A methionine in a loop of the target, a DUF6036 domain-containing protein from Kribbella, offers a flexible, oily side chain to a 71-residue helical minibinder. All structures and outcomes here come from computation and may not reflect real binding.

Target: MSHGTPGRVPVVLNKAEILDHLTELADELAGRSLSCRLVVVGGSYLALHDLRESTADVDSLTRLTKEVKSVVRQVGERHGLKASWLNDSAAMFSPAGLDLDNCEVVYEHSHLTVLCPPAQQIFLMKLLASRAPDHDDMIALWPRCGFVSAPAAVDAYYLAYPFEEHDPFLVDYVQQIAELAGG

Starting binder: GETEEEKLKKKIDELEDQMDDIYDKYIEKGEGDPENELIYQYMLYLLRKLRADPGNPKHMSILIAIIQAMQ

The binder's second helix lies against the target's Met92 and Phe163, while acidic residues on its first helix meet the target's Arg63. Every mutation is made in the binder, and each variant is compared with its parent, the best design so far.

## Variant 1

Problem: True or false: L38V, Q41N and R51W would boost predicted affinity.

Solution: False; predicted affinity falls, and the parent stays. In the parent, Leu38 touches the target's Pro162 and Phe163, Gln41 hydrogen-bonds to the target's Ser94 backbone, and Arg51 rests on its Met92. The variant has no reliable placement. Valine and asparagine may be too short, or tryptophan too bulky.

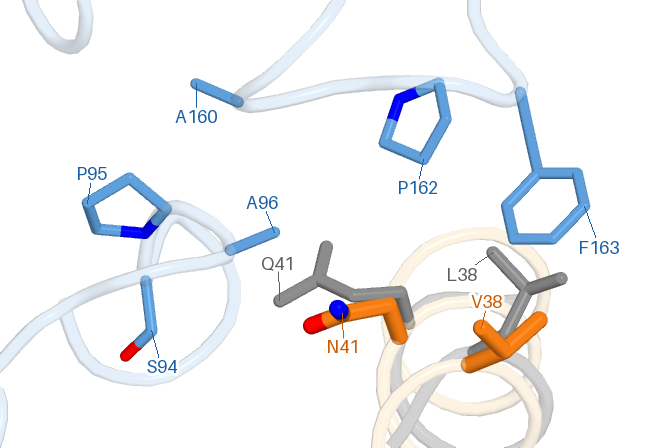
Q41N and L38V near the target's Ser94, Pro162 and Phe163, with old side chains gray, new ones orange and target residues blue. These views use one predicted model apiece and draw its polar contacts as dashes; only those that persist from model to model count as bonds in the text.

## Variant 2

Problem: Is the E16Q, D53N variant predicted to bind more tightly than the parent?

Solution: Yes, more tightly, and it becomes the parent. Gln16 still leans on the target's Arg63 but gives up glutamate's salt bridge, which appears dispensable, perhaps because the binder's Asp17 and Asp20 also pair with that arginine. Loop position 53 has no lasting target contact either way. Neither mutation can be credited alone.

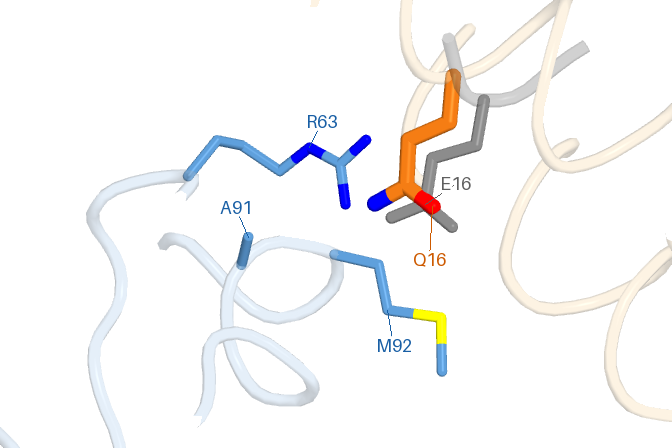
E16Q beside the target's Arg63, Ala91 and Met92.

## Variant 3

Problem: What verdict would you give L38P, Y45D and L47V for predicted binding?

Solution: Very unfavourable; the parent stays. The binder's Leu38 and Tyr45 cover the target's Phe163, and Leu47 meets its Met92. With all three replaced, docking becomes uncertain. Proline can disrupt a helix, aspartate puts a negative charge near the target's Glu164, and valine shortens a nonpolar contact; any could contribute.

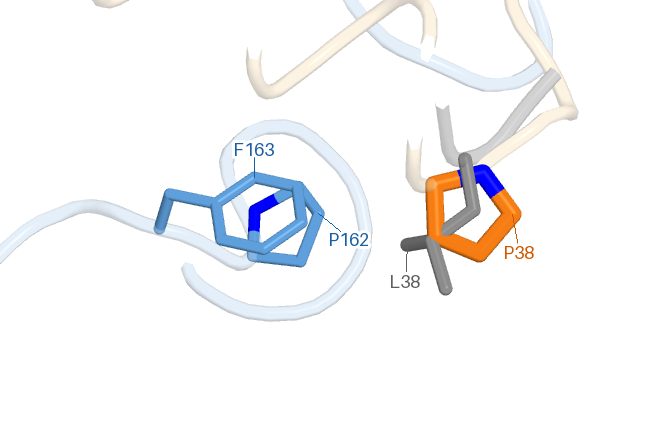
L38P overlaid on the parent's pose, near the target's Pro162 and Phe163.

## Variant 4

Problem: Should D17Y with Q41Y be considered a gain-of-binding variant?

Solution: No, it is predicted to lose much binding and is dropped. No convincing complex forms. Tyrosine cannot reproduce Asp17's salt bridge to the target's Arg63, and it may fit poorly where Gln41 sits against the target's Ser94, Ala96 and Phe163.

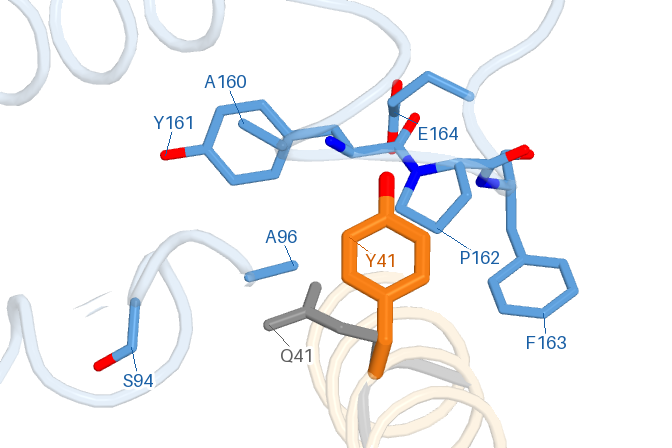
Q41Y overlaid on the parent's pose, near the target's Ser94, Ala96 and Phe163.

## Variant 5

Problem: Label Y42W with R48M as a predicted gain, loss or neutral change.

Solution: A large loss, so the parent stays. The binder's Arg48 lies against the target's Met92, Phe93 and Leu128, hydrogen-bonds to the Met92 backbone and forms a salt bridge with Glu164. Methionine can imitate only the nonpolar part, which may explain the unresolved binding mode. Tryptophan could also disturb Tyr42's fit against the target's Phe163.

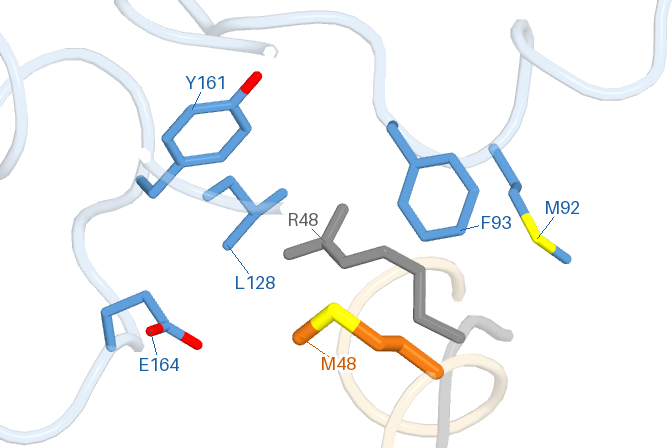
R48M among the target's Met92, Phe93, Leu128 and Glu164.

## Variant 6

Problem: Up, down or flat: predicted binding after Q16W, E37M and R48L?

Solution: Far down; the parent stays. The variant finds no dependable position. Leucine, like methionine, lacks Arg48's charge and hydrogen-bond donors, a plausible shared cause. However, tryptophan also replaces Gln16 beside the target's Arg63, and Glu37, though making no regular target contact, changes too.

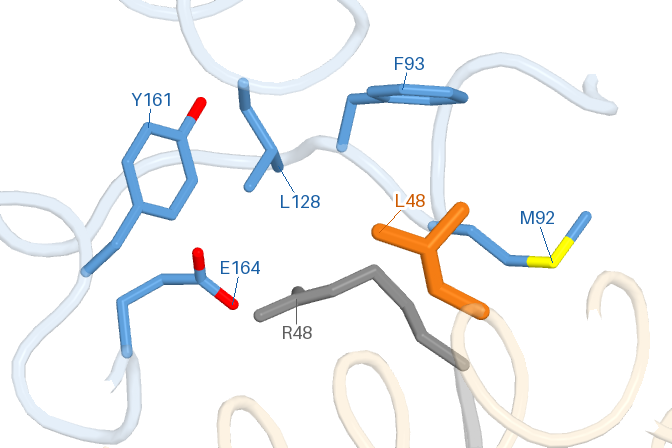
R48L among the target's Met92, Phe93, Leu128 and Glu164.

## Variant 7

Problem: True or false: E28V, N56D and I67V would boost predicted affinity.

Solution: True, predicted affinity rises greatly, and this becomes the parent. The positions lie in the binder's first helix, a loop and the third helix, respectively. None touches the target consistently before or after, so their contacts do not explain the gain. An effect on the binder's own fold is possible.

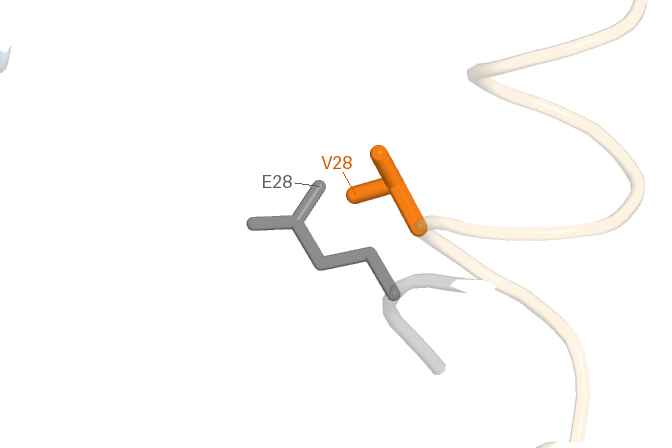
E28V, with no target residue close enough to draw.

## Variant 8

Problem: Is the D20A, D21E, Y42K variant predicted to bind more tightly than the parent?

Solution: No, far less tightly, and it is discarded. Its placement is doubtful. Alanine cannot keep Asp20's salt bridge to the target's Arg63, while lysine trades Tyr42's ring for a charge beside the target's Phe163. Either could matter; Asp21 has no stable target contact to lose.

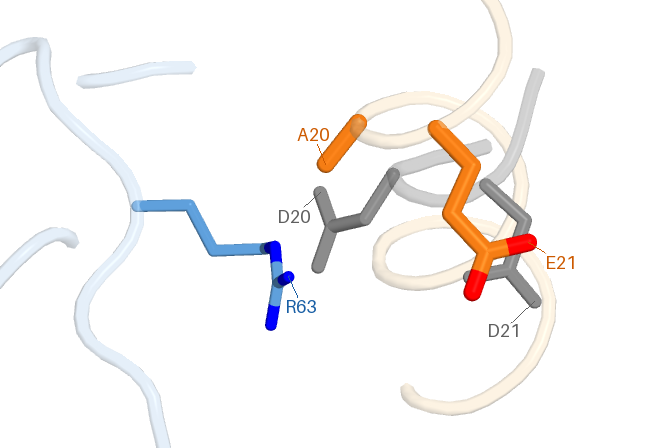
D20A and D21E near the target's Arg63.

## Variant 9

Problem: What verdict would you give D17E, Y45I and L47W for predicted binding?

Solution: Strongly unfavourable; the parent stays. No clear pose emerges. In this parent, Tyr45 touches the target's Phe163 and Glu164 and hydrogen-bonds to its Glu165, and isoleucine has neither ring nor hydroxyl. Tryptophan may crowd the target's Met92 where Leu47 fits, and glutamate keeps Asp17's charge but alters its reach toward the target's Arg63.

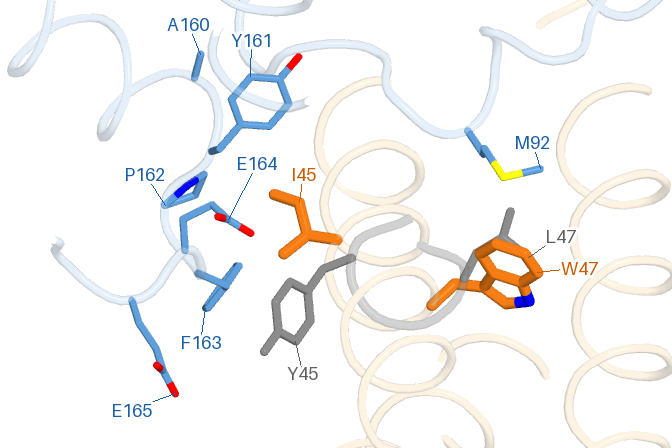
Y45I and L47W near the target's Met92, Phe163, Glu164 and Glu165.

## Variant 10

Problem: Should Q16H with L44A be considered a gain-of-binding variant?

Solution: No, it is predicted to lose binding and is not kept. Position 16 leaves the target's Arg63, instead hydrogen-bonding to its Ser89 backbone and touching its Met92. Ala44 still meets Met92, but the binder's Arg51 no longer does. The binder's Asp21 now pairs with Arg63, and its Tyr23 touches the target's Ala91 and hydrogen-bonds to Ser94. These new contacts may not offset thinner coverage of Met92 by the second helix.

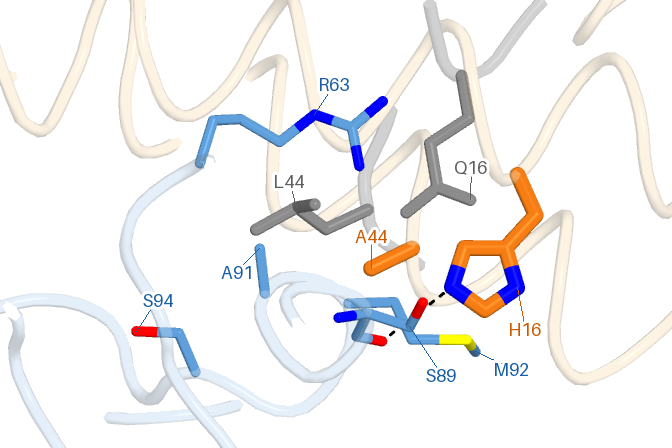
Q16H and L44A near the target's Arg63, Ser89 and Met92.

## Variant 11

Problem: Label D20Y, Q41D and Y45D as a predicted gain, loss or neutral change.

Solution: A heavy loss; the parent stays. The complex cannot be modelled with confidence. Tyrosine removes Asp20's charge beside the target's Arg63. Replacing Gln41 and Tyr45 with aspartates brings short, acidic side chains toward the target's Phe163 and Glu164, probably sacrificing packing and adding repulsion.

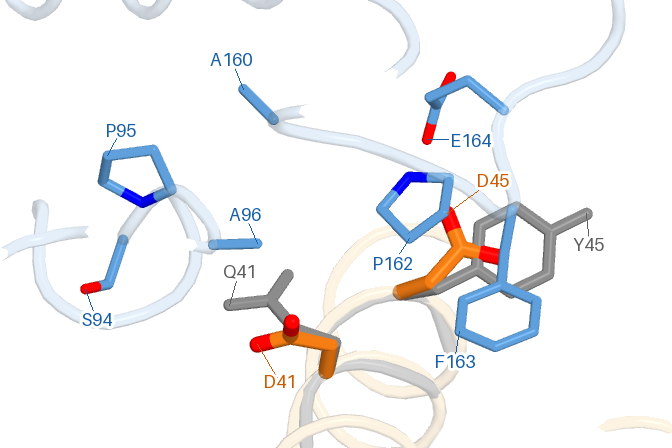
Q41D and Y45D overlaid on the parent's pose, near the target's Ser94, Phe163 and Glu164.

## Variant 12

Problem: Up, down or flat: predicted binding after I39T and Y42E?

Solution: Sharply down; the parent stays. Docking is again uncertain. Tyr42 lies on the target's Phe163, where glutamate is probably a poor substitute for a ring. Ile39 makes no persistent target contact, but threonine could weaken the binder's helix.

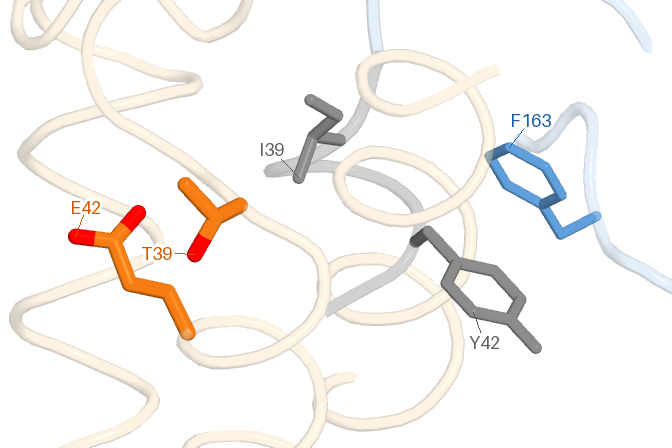
Y42E and I39T overlaid on the parent's pose, near the target's Phe163.

## Variant 13

Problem: True or false: K9R, D24E and E31P would boost predicted affinity.

Solution: True, predicted affinity rises, and this becomes the parent. The two first-helix mutations preserve charge, and the proline enters a loop. None of these positions holds a target contact before or after, leaving the gain unexplained. Glutamate might favor the helix, and proline might stiffen the loop.

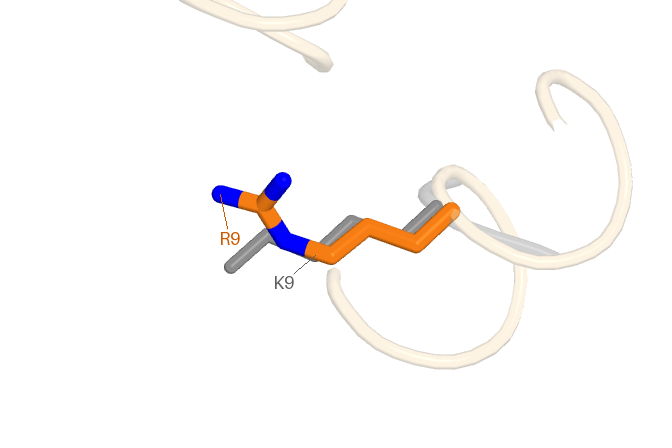
K9R, with no target residue close enough to draw.

## Variant 14

Problem: Is the L38M, Q41M, R48Y variant predicted to bind more tightly than the parent?

Solution: No, much less tightly; the parent stays. No trustworthy arrangement is found. Methionine keeps position 38 nonpolar beside the target's Phe163, but cannot replace Gln41's hydrogen bond to its Ser94. Tyrosine lacks Arg48's charge for the target's Glu164. These polar losses are plausible causes.

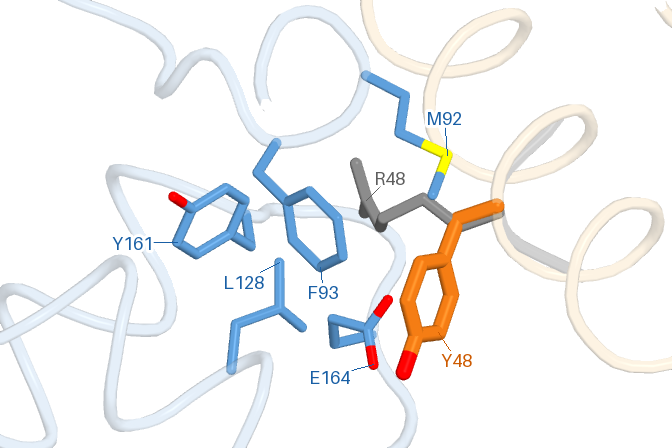
R48Y overlaid on the parent's pose, near the target's Met92, Phe93 and Glu164.

## Variant 15

Problem: What verdict would you give D17H, R48N and R51W for predicted binding?

Solution: Very unfavourable; the parent stays. The binding mode is undetermined. Histidine removes Asp17's negative charge beside the target's Arg63, asparagine lacks Arg48's length and charge, and tryptophan may fit the target's Met92 less well than Arg51 does. Their separate effects are unknown.

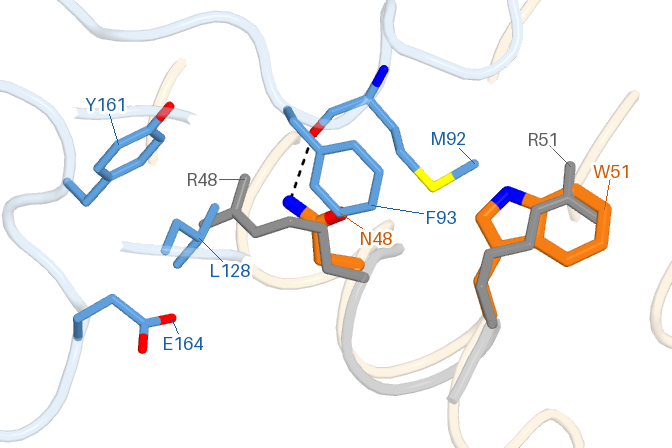
R48N and R51W near the target's Met92, Phe93 and Glu164.

## What the target wants

The best design is variant 13, which carries K9R, E16Q, D24E, E28V, E31P, D53N, N56D and I67V. It has a confidently modelled interface and is predicted to bind far better than the start.

Final binder: GETEEEKLRKKIDELQDQMDDIYEKYIVKGPGDPENELIYQYMLYLLRKLRANPGDPKHMSILIAIVQAMQ

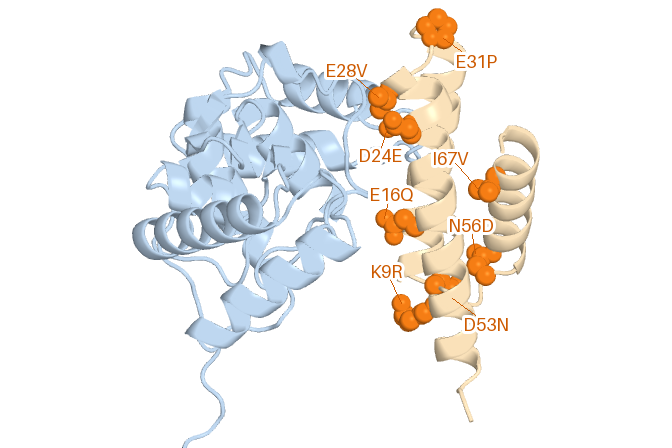
The final complex, with the target pale blue, the binder pale orange and side chains that differ from the start as orange spheres.

The predictions favor keeping the second helix's binding face intact. Arg48 has the richest contacts, combining a long stem against the target's Met92, Phe93 and Leu128 with a charged tip for its Glu164. Gln41 supplies an amide that reaches the target's Ser94 backbone. Nonpolar Leu38 and aromatic Tyr42 and Tyr45 cover the target's Phe163, while Leu44, Leu47 and Arg51 surround its Met92. On the first helix, acidic Asp17 and Asp20 pair with the target's Arg63, and neutral glutamine suffices at position 16.

Every variant includes several mutations, so these preferences are inferences. The predictions argue against replacing Arg48 or Gln41, putting charged residues in place of the two interface tyrosines, shrinking the leucines or stripping the acids at 17 and 20. Apart from E16Q, every retained mutation lies outside the contact surface, making the rest of the binder the more promising place to explore.